# Designing a minibinder for a bacterial AMMECR1 domain-containing protein

The target is a bacterial AMMECR1 domain-containing protein.

Target sequence: MAEKSEYLTEEEKKYLLQLARRSIVHFLKNHQMLEEEVENPRLKQKQGAFVTLKVNGELRGCIGYPLPYKPLYQTIIEMAVAAATEDYRFPPLRPEELNDLRIEISVLTLPRKVNKPEEVVVGRHGIIVSKGFNKGLLLPQVPLEYGWDLETYLNHGCLKAGLPADEWRRGVNLEVFEAQVFSEEEAD

Starting binder: SREELIEELAEIWREMRGFNFFSGDDPEGDEQIMVALIARELRNEYGFSDEEARELAEEIVERIKQ

Predicted starting complex, target first:
């Protein structure tokens, strides 16, 4: 069950979006990572996050840390630049694209264990499937993009973990998480 | 040492093996992104050159697969 402290305030969301943009601009200009000090202890909590870049409404990059590896603010600085320059599907972002760029951030809640597969809500929950050394994660938007029902989602979770597709029927460790998604305001 | 660093980072990043690092659903793509992210960490936090960081990151990902 996600704690209330895992949800960002509107002020914190706005700061993170501005931080992501400053990080990209700084990197494109100076070829150096932005160094910024953060006082808000909530933003120093380790939390997984993804930064999504869109140019003229089209996907332009999306990279993230799926688990709480680094403080949230540091994850945003790093993943904004990674999405702009390390997503192999796209050439590195050019400065000319900045005016049409819109940034979206997805902050992942801490995973929690579930006892039964039926607790997974397609479209709301990301999943982590594990058994022994096999681990796999699927983001909450994945089943919506492919039109998967719950059983198909679980099958793919197992496949992502390197397990037989139906292994969840025999028993796997299953965790869920959610994403708090927020974006820069669209300009007219 | 070089080998100790490889073992340390491999242990840390093995926790995320099989996870998504980008919006796509492509295992080869996730591995390529993992190499890029580890290389970035090596440059930013350990001071390696671009060439050394890439080479080490590829070696670390290979260690993770073992």
């Amino acid at each position: 069950m996600a704690e209330k402290s895992e949800y960002l305030t509107e002020e914190e969301k706005k700061y993170l979006l501005q931080l992501a943009r400053r990080s990209i601009v700084h990197f494109l200009k100076n070829h150096q990572m932005l160094e910024e000090e953060v006082e808000n202890p909530r933003l120093k909590q380790k939390q997984g996050a993804f930064v999504t870049l869109k140019v003229n409404g089209e996907l332009r990059g999306c990279i993230g840390y799926p688990l709480p590896y680094k403080p949230l603010y540091q994850t945003i600085i790093e993943m904004a630049v990674a999405a702009a320059t390390e997503d192999y599907r796209f050439p590195p972002l050019r400065p000319e694209e900045l005016n049409d760029l819109r940034i979206e951030i997805s902050v992942l809640t801490l995973p929690r264990k579930v006892n039964k597969p039926e607790e997974v809500v397609v479209g709301r929950h990301g999943i982590i499937v594990s058994k022994g050394f096999n681990k796999g994660l699927l983001l909450p938007q994945v089943p919506l993009e492919y039109g998967w029902d719950l059983e198909t989602y679980l099958n793919h979770g197992c496949l992502k973990a390197g397990l037989p597709a139906d292994e969840w029927r025999r028993g796997v460790n299953l965790e869920v998480f959610e994403a708090q998604v927020f974006s820069e305001e669209e300009a007219d | 040492s070089r080998e100790e660093l490889i073992e340390e980072l491999a242990e840390i990043w093995r926790e995320m093996r099989g996870f998504n690092f980008f919006s796509g659903d492509d295992p080869e793509g996730d591995e390529q992104i993992m190499v890029a992210l580890i290389a970035r960490e090596l440059r930013n936090e350990y001071g390696f050159s671009d060439e050394e960081a890439r080479e080490l990151a590829e070696e670390i990902v290979e260690r993770i697969k073992q």

None of these binders has been made or tested, so every structure and binding effect is a prediction.

## Step 1

Q: Binder Phe22 touches target Tyr88 and Arg89, and binder Ser23 hydrogen-bonds to target Cys62 and Arg89. In the binder's second helix, Leu37 meets target Ile63, Tyr65 and Met79, while Glu41 hydrogen-bonds to target Tyr69. Is combining Phe22 to Tyr, Ser23 to Arg, Leu37 to Ala and Glu41 to Phe harmful or helpful?

A: Very harmful, the prediction suggests, and no reliable pose emerges. Lost packing or repulsion from target Arg89 could contribute, but no single substitution can be blamed.

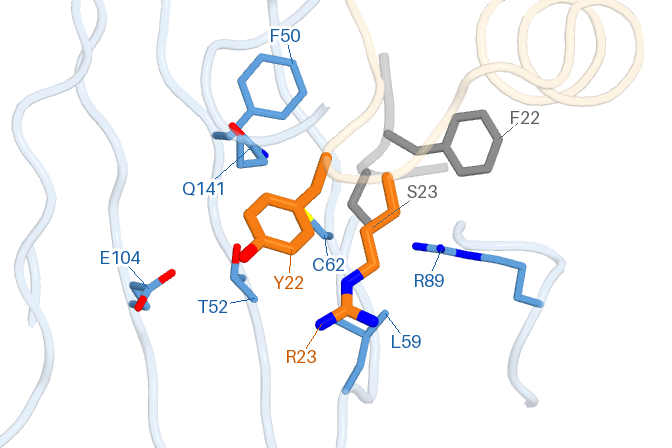
Phe22 to Tyr and Ser23 to Arg overlaid on the earlier pose, with old side chains gray, new ones orange, and target residues, including Cys62 and Arg89, blue. Here and below, any dashes link polar atoms that lie close in one sampled model; the description keeps to bonds found in a majority of the models.

## Step 2

Q: In the binder's loop, Phe19 lies against target Pro66, Leu67, Ile128 and Lys135 through Leu137. Does the Phe19 to Gly variant lose affinity?

A: No, it gains predicted affinity and becomes the parent sequence for the next step. Gly19 only grazes target Pro66 and Leu137, while binder Asn20 reaches target Lys160. Glycine's flexibility may outweigh the lost packing.

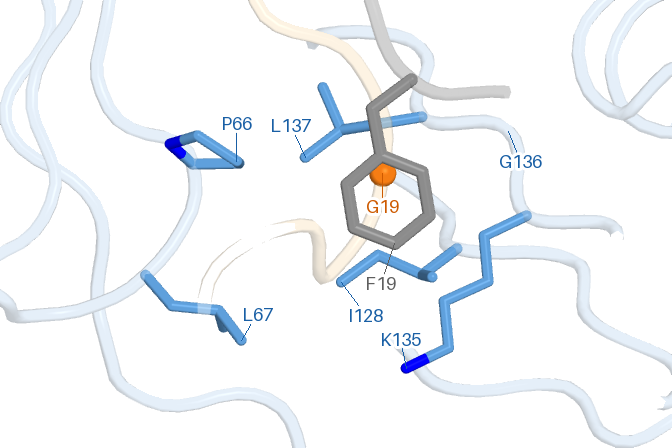
Phe19 to Gly near target Pro66, Leu67 and Leu137.

## Step 3

Q: Binder Trp13 contacts target Tyr65 and Tyr69; binder Asn20, target Gly136, Leu137 and Lys160; and binder Phe22, target Ile63, Tyr88 and Arg89. Binder Gln32 grazes target Tyr88. Would you expect Trp13 to Tyr, Asn20 to Phe, Phe22 to Asp and Gln32 to Leu together to destabilise the complex?

A: No, the modelled complex is stabilised, and all four are kept. Tyr13 adds a hydrogen bond to target Tyr65. Phe20 rests on that tyrosine and takes over binder Phe21's backbone bond to target Gly64. Asp22 forms a salt bridge with target Arg89, while Leu32 makes little contact. Better polar pairing may help, though the credit cannot be divided.

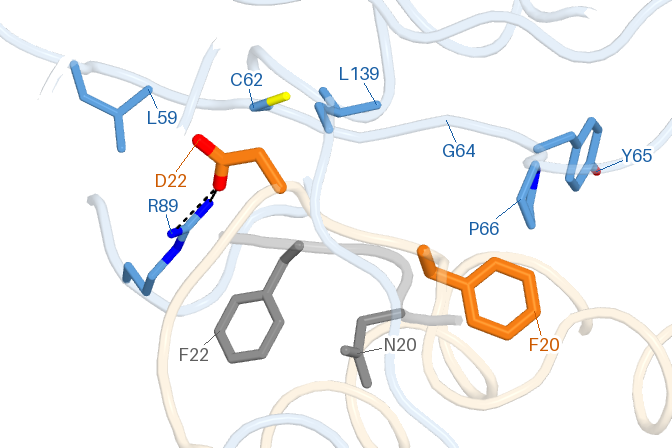
Phe22 to Asp and Asn20 to Phe near target Gly64, Tyr65 and Arg89, with the old binder overlaid on the new pose.

## Step 4

Q: Ile33, in the binder's second helix, sits against target Ile63 and Tyr88. Is Ile33 to Lys harmful or helpful?

A: Very harmful to predicted binding. Lysine still touches target Tyr88 and hydrogen-bonds to the target's Cys62 backbone, but a positive charge probably fits poorly in this hydrophobic spot near target Arg89.

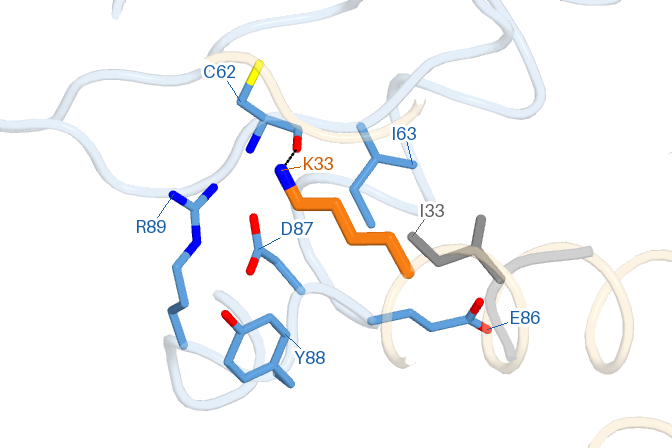
Ile33 to Lys near target Ile63, Tyr88 and Arg89.

## Step 5

Q: Binder Phe20 meets target Gly64 and Tyr65, and binder Arg40 leans on target Glu86. Does the variant with Phe20 to Trp and Arg40 to Glu lose affinity?

A: Yes, predicted affinity falls sharply, leaving no dependable pose. Tryptophan might crowd the loop, or glutamate might repel target Glu86.

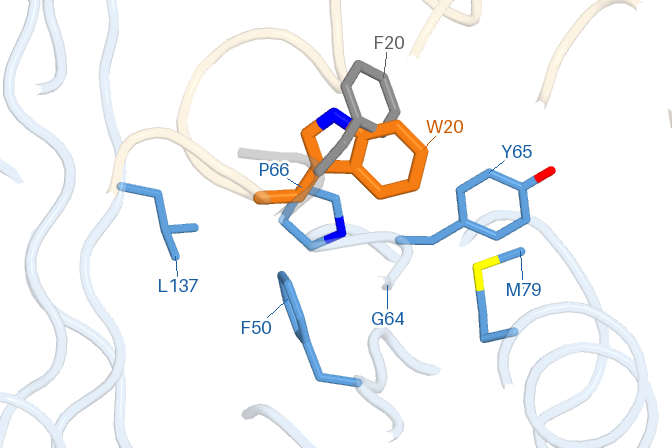
Phe20 to Trp overlaid on the earlier pose, near target Gly64 and Tyr65.

## Step 6

Q: Binder Ile12, Leu32 and Lys65 touch target Tyr69, Tyr88 (faintly) and Phe133, respectively. Binder Gly18 shares a backbone hydrogen bond with target Leu137. Would you expect Ile12 to Val, Gly18 to Leu, Leu32 to Phe and Lys65 to Arg to destabilise the complex?

A: Yes, it is predicted to be destabilised. Val12 holds its contact, and Leu18 and Phe32 add packing, but binder Arg65 and Arg17 no longer rest on target Phe133. That loss may outweigh the gains.

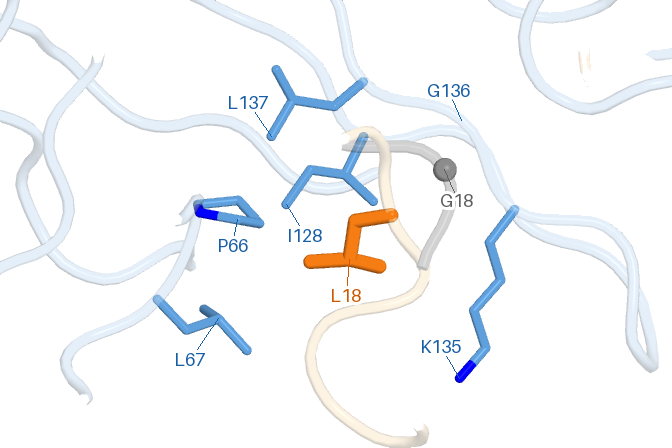
Gly18 to Leu near target Pro66, Ile128 and Leu137.

## Step 7

Q: In the binder's loop, Arg17 lies along target Phe133 and Lys135, hydrogen-bonding to the former's backbone, and Gly18 pairs with target Leu137. Is Arg17 to Trp with Gly18 to His harmful or helpful?

A: Severely harmful, by prediction. His18 contacts target Lys135, which Trp17 only brushes. Losing both positions' hydrogen bonds probably loosens the loop.

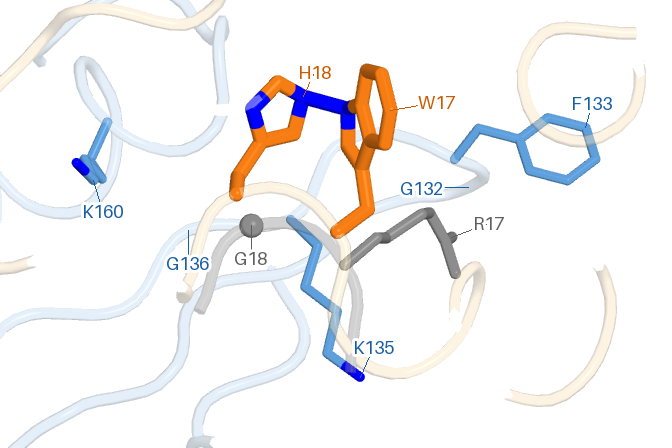
Arg17 to Trp and Gly18 to His near target Phe133 and Lys135.

## Step 8

Q: Tyr13, in the binder's first helix, nestles against target Tyr65 and Tyr69. Does the Tyr13 to Leu variant lose affinity?

A: Yes, the predicted loss is large, and the binder cannot be placed reliably. Leucine offers neither an aromatic ring nor a hydrogen bond to target Tyr65, so hydrophobicity alone seems insufficient.

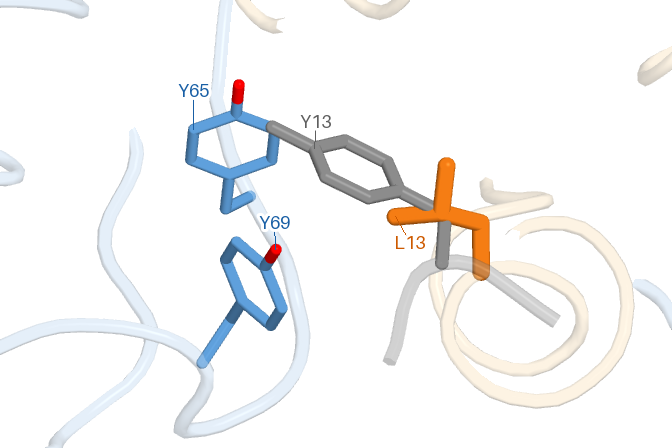
Tyr13 to Leu beside target Tyr65 and Tyr69.

## Step 9

Q: Binder Ile33 contacts target Ile63 and Tyr88, while binder Glu45 sits near the like-charged target Glu78. Would you expect Ile33 to Val with Glu45 to Asp to destabilise the complex?

A: No, computed stability stays about the same, and the parent sequence stands. Val33 retains only target Ile63. Asp45 gains a salt bridge to target Lys70, while binder Asp22 loses its bridge to target Arg89. These effects may cancel.

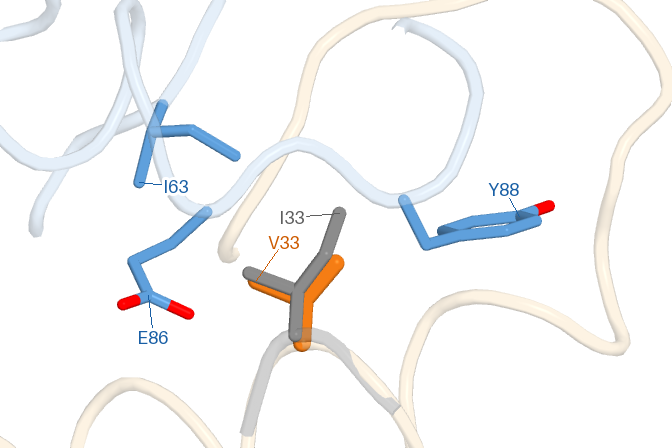
Ile33 to Val near target Ile63 and Tyr88.

## Step 10

Q: Leu32, in the binder's second helix, just reaches target Tyr88. Is Leu32 to Tyr harmful or helpful?

A: Neither, according to the prediction, so leucine stays. The new ring settles against target Tyr88, but extra packing here seems to add little.

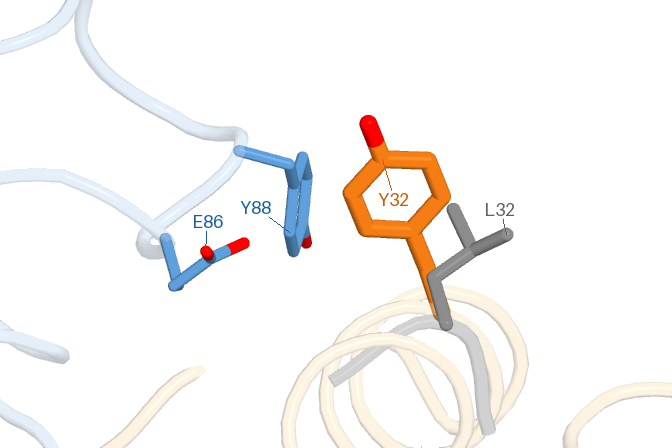
Leu32 to Tyr near target Glu86 and Tyr88.

## Step 11

Q: Binder Ile12 touches target Tyr69. Does a variant with only Ile12 to Val lose affinity?

A: No, predicted affinity is roughly preserved, though valine is not adopted. It makes the same contact, suggesting that the loss in step 6 involves the other substitutions.

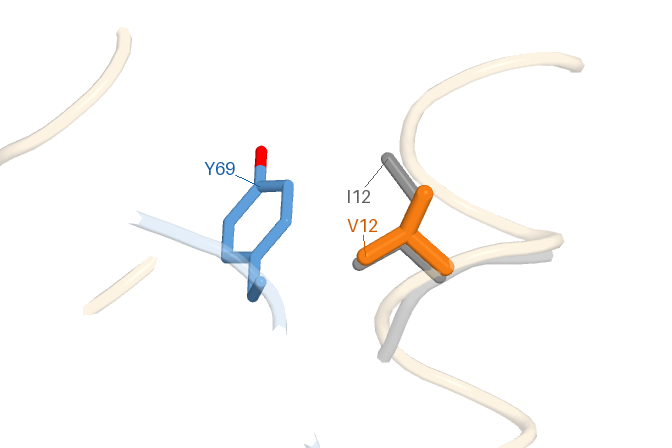
Ile12 to Val beside target Tyr69.

## Step 12

Q: Binder Tyr13 engages target Tyr65 and Tyr69, while binder Ser23 skims target Arg89, Leu138 and Lys160. Would you expect Tyr13 to Ile with Ser23 to Leu to destabilise the complex?

A: Yes, strong destabilisation is predicted, with no trustworthy pose. As in step 8, removing the aromatic ring could suffice, so the effect of Leu23 remains unknown.

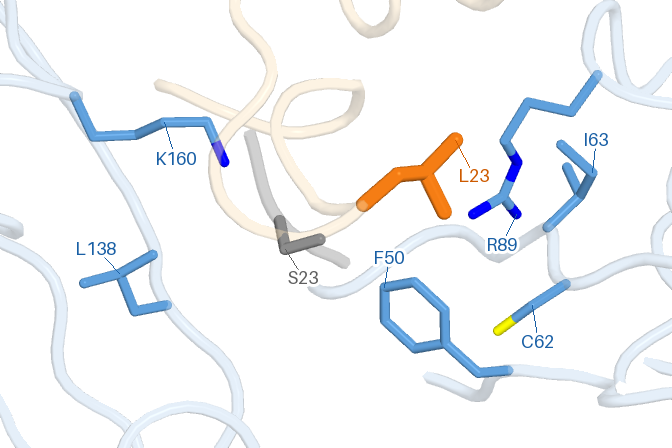
Ser23 to Leu near target Arg89, Leu138 and Lys160.

## Step 13

Q: Binder Arg17 hydrogen-bonds to target Phe133 but lies near the positive target Lys135. Is Arg17 to Met harmful or helpful?

A: Very harmful in the model, despite removing the like charge. Methionine contacts target Pro66 instead, and binder Gly18 and Phe20 lose their backbone bonds to the target. Arginine appears to hold the loop in register.

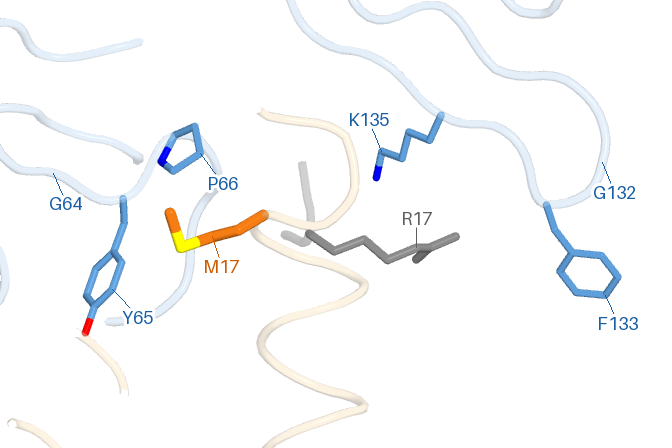
Arg17 to Met near target Pro66, Phe133 and Lys135.

## Step 14

Q: Binder Arg17 and Arg40 rest on target Phe133 and Glu86, respectively. Does the variant with Arg17 to Asn and Arg40 to Ala lose affinity?

A: Yes, expected affinity drops steeply, and no credible pose remains. Asparagine may be too short to anchor the loop, although trimming Arg40 could also matter.

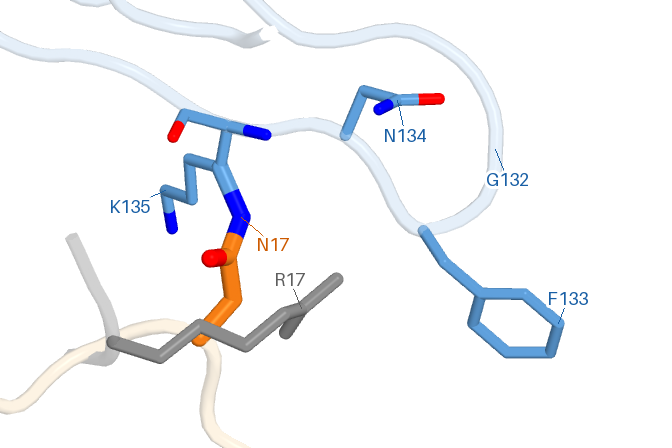
Arg17 to Asn near target Gly132, Phe133 and Lys135.

## Step 15

Q: Binder Phe21 lies against target Arg89 and Lys160, and binder Glu45 neighbours target Glu78. Would you expect Phe21 to Ser with Glu45 to Asp to destabilise the complex?

A: No, it is predicted to be stabilised, and both enter the parent sequence. Ser21 preserves a backbone hydrogen bond to target Lys160, Asp45 pairs with target Lys70, and binder Arg17 adds a bond to target Gly132. A smaller side chain may let the loop settle, but neither substitution is tried alone.

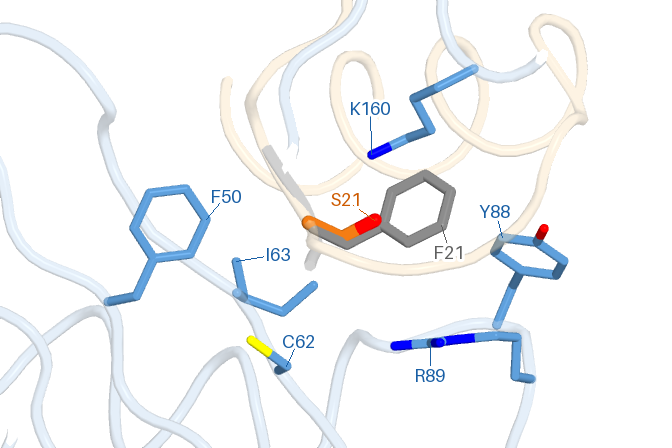
Phe21 to Ser near target Arg89 and Lys160.

## Step 16

Q: Binder Leu9 grazes target Tyr69, and binder Arg43 forms a salt bridge with target Glu86. Is Leu9 to Glu with Arg43 to Asn harmful or helpful?

A: Neither, apparently: predicted binding is similar, and the parent sequence stays. Glu9 hydrogen-bonds to target Tyr69, perhaps compensating for Asn43, which makes no lasting contact.

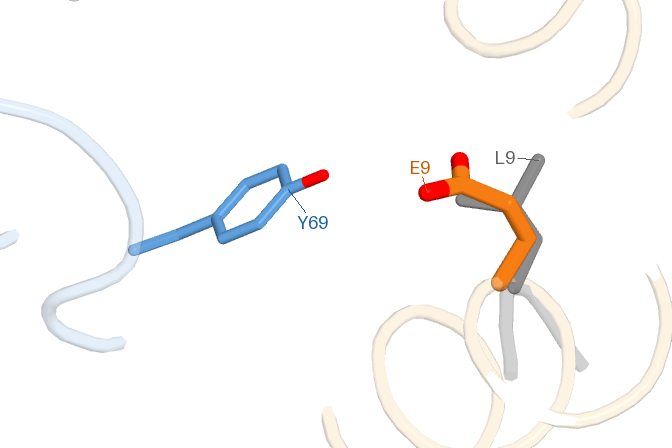
Leu9 to Glu beside target Tyr69.

## What the target wants

The best design comes from step 15 and is predicted to bind far better than the start. It carries Trp13 to Tyr, Phe19 to Gly, Asn20 to Phe, Phe21 to Ser, Phe22 to Asp, Gln32 to Leu and Glu45 to Asp.

Final binder: SREELIEELAEIYREMRGGFSDSGDDPEGDELIMVALIARELRNDYGFSDEEARELAEEIVERIKQ

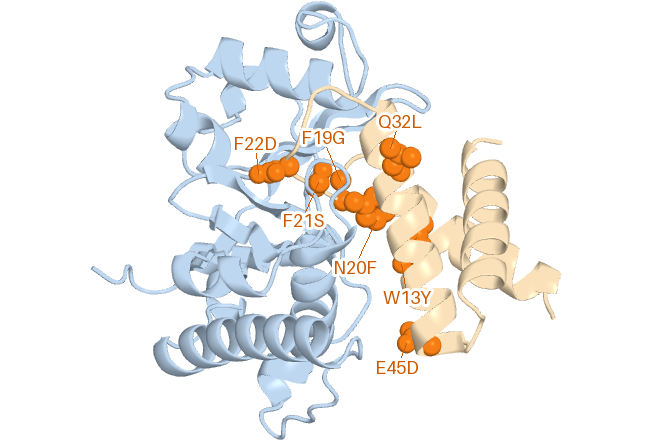
The final complex, with the target pale blue, the binder pale orange and side chains that differ from the start as orange spheres.

The predictions favor three binder anchors: an aromatic residue at 13 against target Tyr65 and Tyr69, arginine at 17 against target Phe133, and a branched hydrophobic residue at 33 against target Ile63. In the binder's loop, they favor glycine at 19 and backbone bonds from Gly18 and Phe20 to target Leu137 and Gly64.

Binder Phe20, Ser21, Asp22 and Asp45 are supported only in combinations, as is keeping Leu37, Arg40 and Glu41. Binder positions 12 and 32 tolerate some variation. The predictions argue against aliphatic residues at 13, replacing Arg17, placing positive charge at 33, and assuming that more packing means tighter binding.